Researcher: The target is a helix-turn-helix domain protein: MERKTQCDYILDYIMEFGSITTFEAFTEIGCTRLASRICDLKKRGYSFLKQFETRKNRYGQPVSYIRYTLIDKAGENI

The starting design is an 82-residue minibinder: SEEEMERAEKLFLELLKDAKSDEEKEKIIYAYFQYDYAASGEGEGDIEAVKLFFKLVAEHKGMSEEELKNLFGDFAEYVLNQ

How does it sit?

Modeller: All structures and effects on binding here are computed, not measured. The binder's second helix lies across the target, with Phe33 against target Thr22, Phe23 and Phe26, and Tyr37 against target Ala35, Phe52 and Ile66. Its first helix reaches target Thr32 and Arg33, and its loop residue Glu42 forms salt bridges with target Lys42 and Lys50.

Researcher: What do the binder replacements Glu6→Asn and Glu42→Trp do?

Modeller: They are predicted to be harmful, so the starting design stays. The mutant cannot be placed reliably on the target. Glu6 only grazes target Arg33, so the likelier cause is losing Glu42's charge beside the lysines.

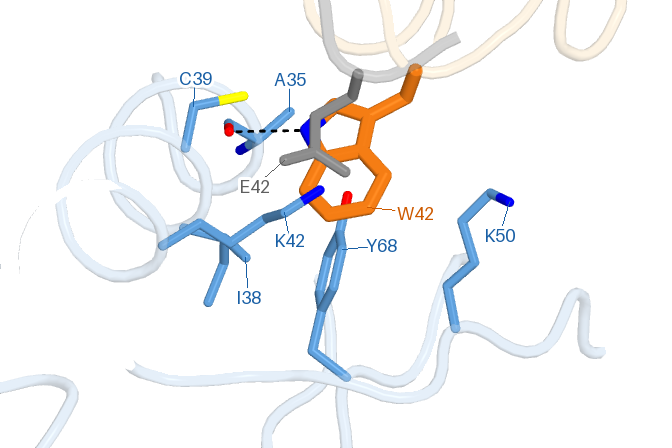
Glu42→Trp near target Lys42 and Lys50, with the old side chain gray, the new one orange and target residues blue. Here and below, any dashes link polar atoms that lie close in one sampled model; only those that persist from model to model count as bonds in the text.

Researcher: And Met5→Leu with Tyr30→Trp?

Modeller: This mutant is predicted to bind better and becomes the running best. Tyr30 rests against target Ser64; the larger tryptophan also covers target Val63 and hydrogen-bonds to Ser64, as binder Asp46 now does. Position 5 stays marginal, so tryptophan probably contributes more.

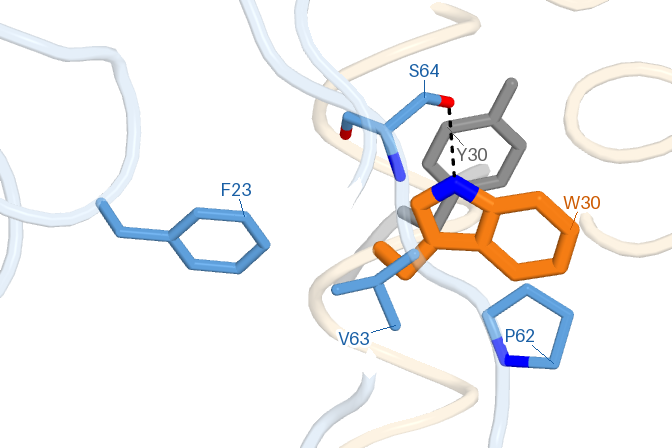
Tyr30→Trp beside target Val63 and Ser64.

Researcher: What about Asp22→Glu and Lys27→Leu?

Modeller: They are predicted to be harmless, but bring no gain and are not kept. Either acid only brushes target Tyr59, and leucine leans on target Gln61 as lysine does, suggesting that this contact needs no charge.

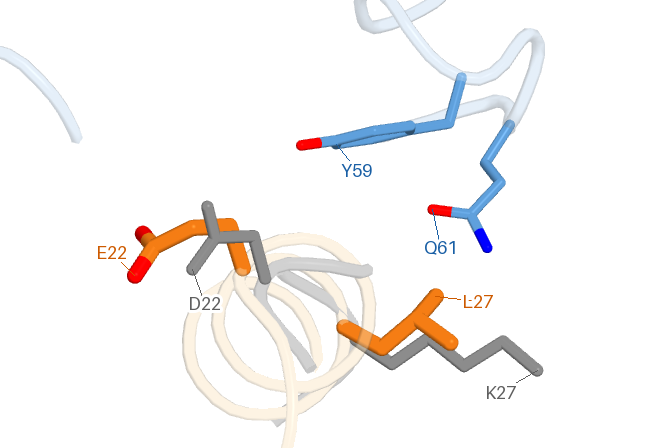
Asp22→Glu and Lys27→Leu with target Tyr59 and Gln61.

Researcher: Glu23→Ser with Lys27→Gln?

Modeller: Predicted binding is essentially unchanged, and the running best stands. Serine still touches target Tyr59 but loses the hydrogen bond to target Gln61, from which position 27 also draws back. Binder Tyr37 loses its bond to target Lys50. These contacts appear dispensable.

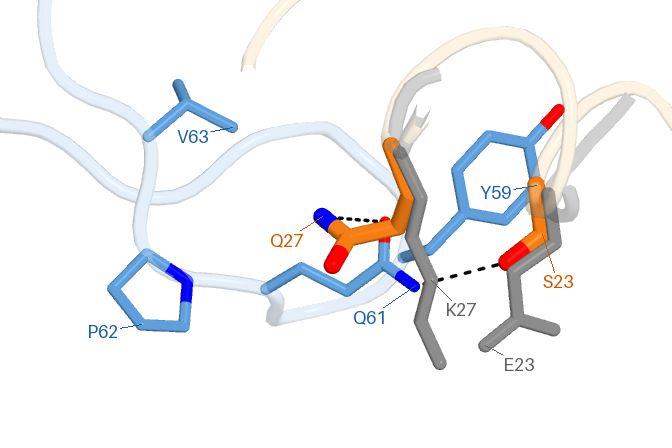
Glu23→Ser and Lys27→Gln near target Tyr59 and Gln61.

Researcher: How about Lys27→Arg and Phe75→Leu?

Modeller: The pair is expected to enhance affinity and is carried forward. Arginine meets target Gln61 just as lysine does, and neither residue at 75 holds a target contact, so the contacts leave the gain unexplained.

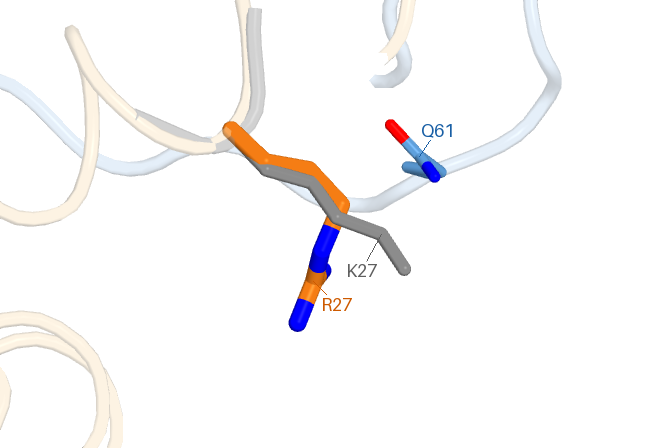
Lys27→Arg beside target Gln61.

Researcher: What happens with Trp30→Tyr and Gln34→Thr?

Modeller: Predicted binding is greatly reduced, and both are dropped. Tyrosine still covers target Val63 and Ser64 but lacks tryptophan's hydrogen bond. Gln34 bonds to that serine's backbone, which threonine is probably too short to reach. Binder Asp46 also loses its bond to the serine, and Arg27 leaves target Gln61.

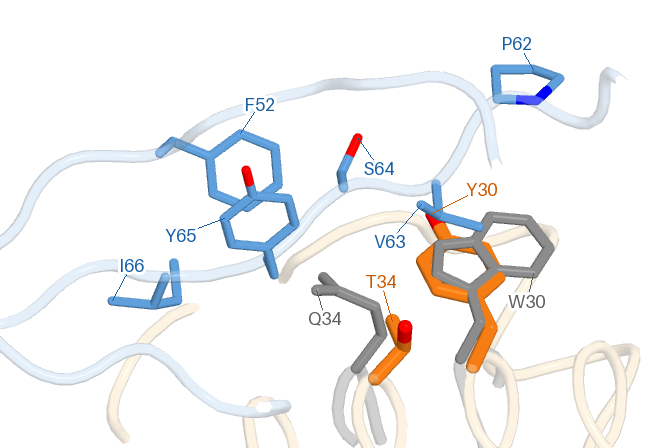
Trp30→Tyr and Gln34→Thr along target Val63, Ser64 and Tyr65.

Researcher: And Glu9→Val with Phe12→Leu, in the first helix?

Modeller: That mutant is predicted to bind worse and is set aside. Valine stays against target Thr32 and Arg33 but cannot make glutamate's hydrogen bond to Thr32. The smaller leucine loses phenylalanine's contact with target Phe26. Either loss could matter.

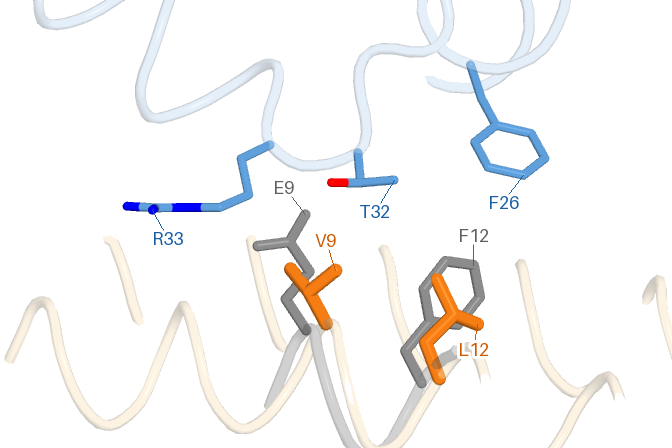
Glu9→Val and Phe12→Leu with target Phe26, Thr32 and Arg33.

Researcher: Tyr32→Phe and Leu71→Glu?

Modeller: Together they are predicted to boost binding, giving a new running best. Without its hydroxyl, the ring gives up a hydrogen bond to target Thr32's backbone but lies against both Thr32 and Arg33. Binder Glu9 and Asp36 gain salt bridges to that arginine, which may outweigh the lost bond and Phe12's departure from target Phe26. Position 71 is off the interface, though it could contribute indirectly.

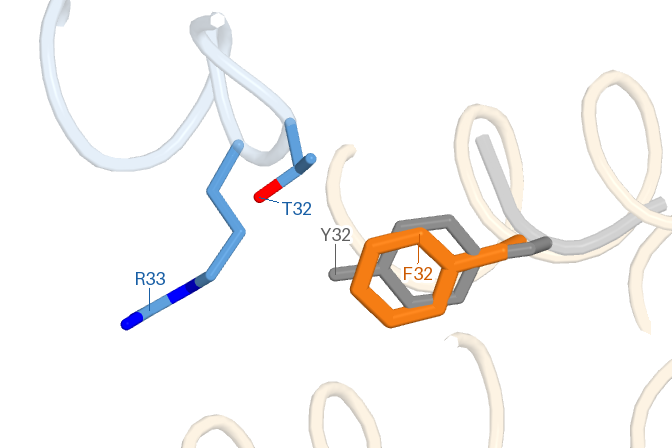
Tyr32→Phe beside target Thr32 and Arg33.

Researcher: What of Phe32→Glu with Gln34→Ala?

Modeller: They are expected to reduce affinity sharply, and neither is kept. No dependable bound arrangement emerges. Plausibly, glutamate cannot stand in for the ring against target Thr32 and Arg33, while alanine forfeits the bond to target Ser64's backbone.

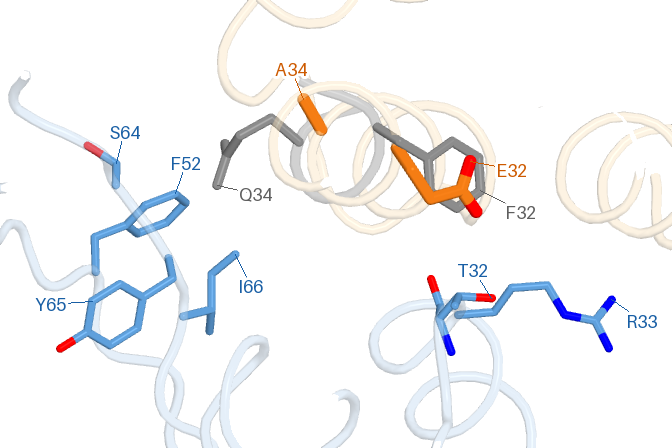
Phe32→Glu and Gln34→Ala near target Thr32, Arg33 and Ser64.

Researcher: And Glu26→Phe with Tyr37→Arg?

Modeller: This mutant is predicted to bind far worse, so the running best holds. Glu26 hydrogen-bonds to target Asn57, pairs with Arg58 and touches Tyr59; phenylalanine trades all that for contact with target Val63. Arginine keeps tyrosine's contacts with target Ala35 and Ile66, but its positive charge may disturb nearby target Lys50, whose salt bridge to binder Glu42 disappears.

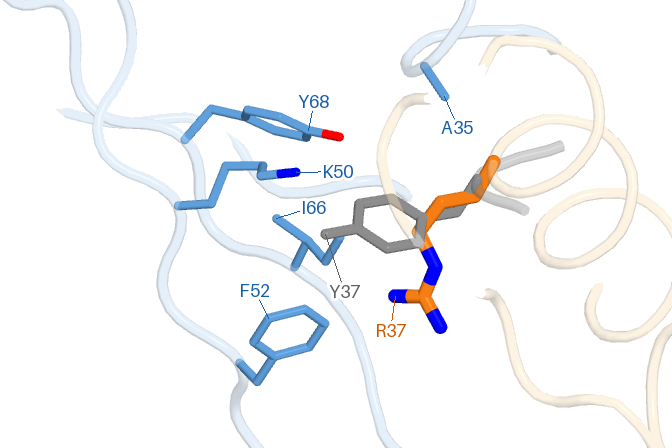
Tyr37→Arg among target Ala35, Lys50 and Ile66.

Researcher: How do Arg27→Lys and Trp30→Tyr fare?

Modeller: They are predicted to diminish binding and are discarded. Position 27 only skims target Gln61 either way. Tyrosine again lacks the hydrogen bond to target Serine 64, and binder Asp46 again lets go of it, suggesting that tryptophan supports both bonds.

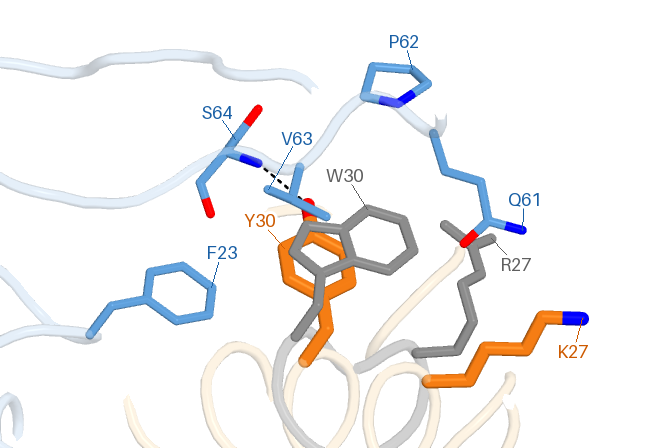
Arg27→Lys and Trp30→Tyr near target Gln61, Val63 and Ser64.

Researcher: Phe32→Tyr with Phe33→Gln?

Modeller: Predicted binding is reduced, so both phenylalanines stay. Glutamine hydrogen-bonds to target Thr22 and the Ser64 backbone but abandons target Phe23 and Phe26, probably a poor exchange on an aromatic patch. Tyrosine regains its bond to target Thr32, while binder Glu9 loses its salt bridge and Asp36 its bonds to the target backbone.

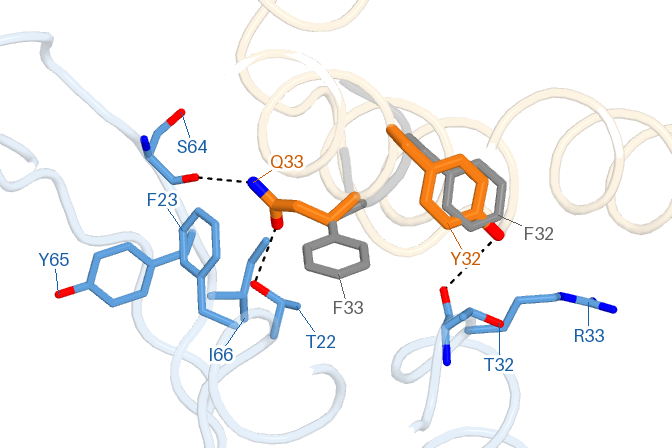
Phe32→Tyr and Phe33→Gln with target Thr22, Phe23, Thr32 and Ser64.

Researcher: What about Ile29→Leu and Leu68→Ile?

Modeller: These are predicted to be helpful and join the running best. Either side chain at 29 meets target Phe26, and 68 has no lasting target contact. Binder Glu42 gains a contact with target Ala35, but nothing clearly explains the improvement.

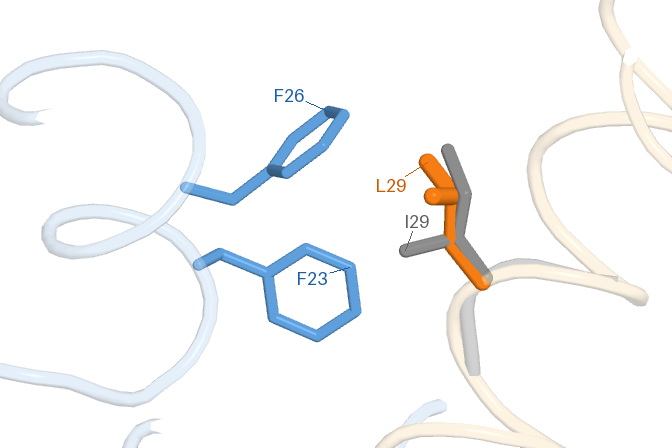
Ile29→Leu beside target Phe23 and Phe26.

Researcher: And Glu9→Arg with Glu42→Tyr?

Modeller: The pair is predicted to be very harmful and is not adopted. The mutant's position on the target is uncertain, but charge is a likely cause: Glu9 pairs with target Arg33, which arginine would repel, and tyrosine cannot replace the salt bridges to target Lys42 and Lys50.

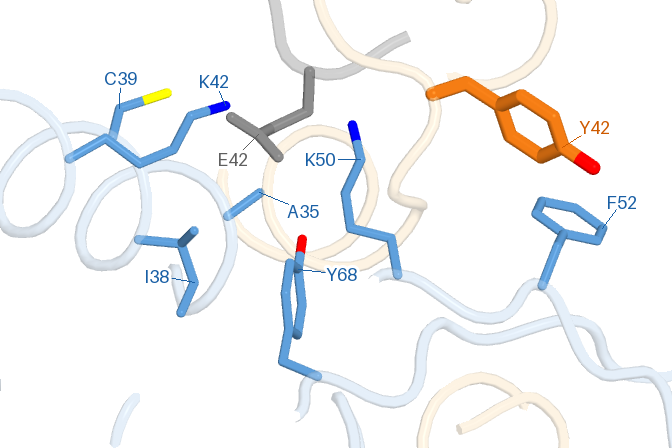
Glu42→Tyr, overlaid on the earlier design's pose, near target Lys42 and Lys50.

Researcher: What do Glu26→Gln and Glu42→Pro do?

Modeller: They are predicted to diminish binding greatly, leaving the running best as it is. Neither new residue keeps a stable target contact, so the salt bridges to target Arg58, Lys42 and Lys50 all go. Even the similarly shaped glutamine loses its hold, which points to charge; proline may also distort the loop.

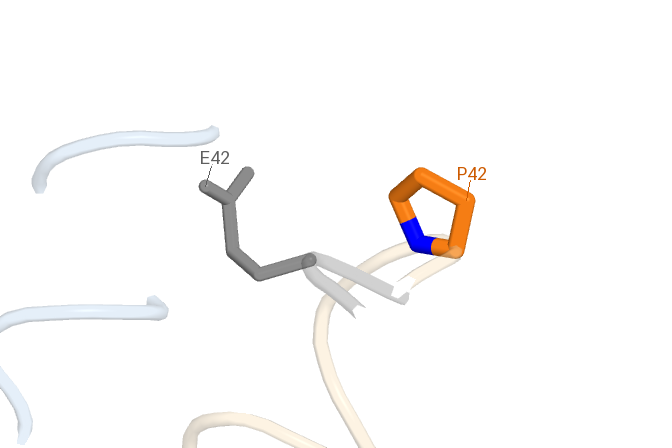
Glu42→Pro, with the old binder overlaid on the new pose and no target residue near enough to draw.

Researcher: Phe12→Thr with Asp36→Gln?

Modeller: This mutant is predicted to bind much worse and is rejected. It has no trustworthy placement. Asp36 pairs with target Arg33 and hydrogen-bonds to the backbone of target Ala35 and Ser36, a fit the longer, neutral glutamine probably cannot reproduce. Removing Phe12's ring from target Thr32 may add to the cost.

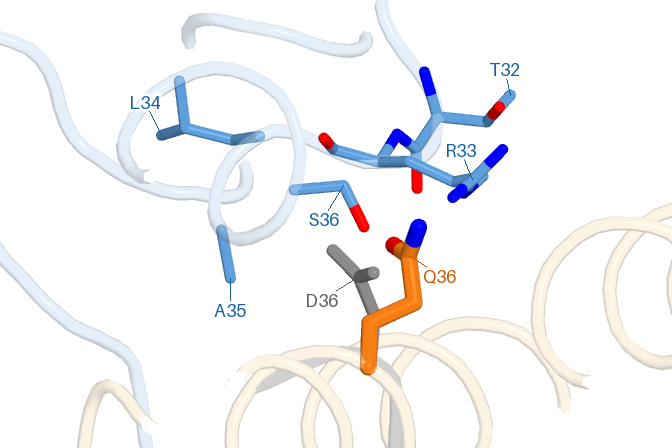
Asp36→Gln, overlaid on the earlier design's pose, near target Arg33, Ala35 and Ser36.

Researcher: Which design is best overall?

Modeller: The one carrying Met5→Leu, Lys27→Arg, Ile29→Leu, Tyr30→Trp, Tyr32→Phe, Leu68→Ile, Leu71→Glu and Phe75→Leu. It is predicted to bind far better than the start, with a confidently modelled interface: SEEELERAEKLFLELLKDAKSDEEKERILWAFFQYDYAASGEGEGDIEAVKLFFKLVAEHKGMSEEEIKNEFGDLAEYVLNQ

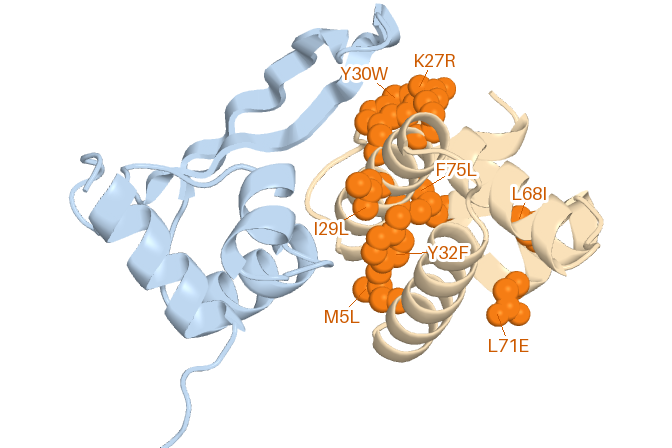
The final complex, with the target pale blue, the binder pale orange and side chains that differ from the start as orange spheres.

Researcher: So what does this target want from a binder?

Modeller: Since the replacements come in pairs, individual roles are inferred. The predictions favor acids facing the target's positive charges: binder Glu9 and Asp36 at target Arg33, Glu26 at target Arg58, and Glu42 at target Lys42 and Lys50. Between these they favor hydrophobic side chains, with binder Leu29 and Phe33 on the aromatic patch and Phe32 against target Thr32 and Arg33. Around target Ser64, they favor hydrogen bonds from binder Trp30, Gln34 and Asp46.

Binder positions 22, 23 and 27 look tolerant. The changes to avoid, by these predictions, are neutralizing or reversing the salt-bridging acids, making 32 or 33 polar, shortening Gln34, and returning Trp30 to tyrosine.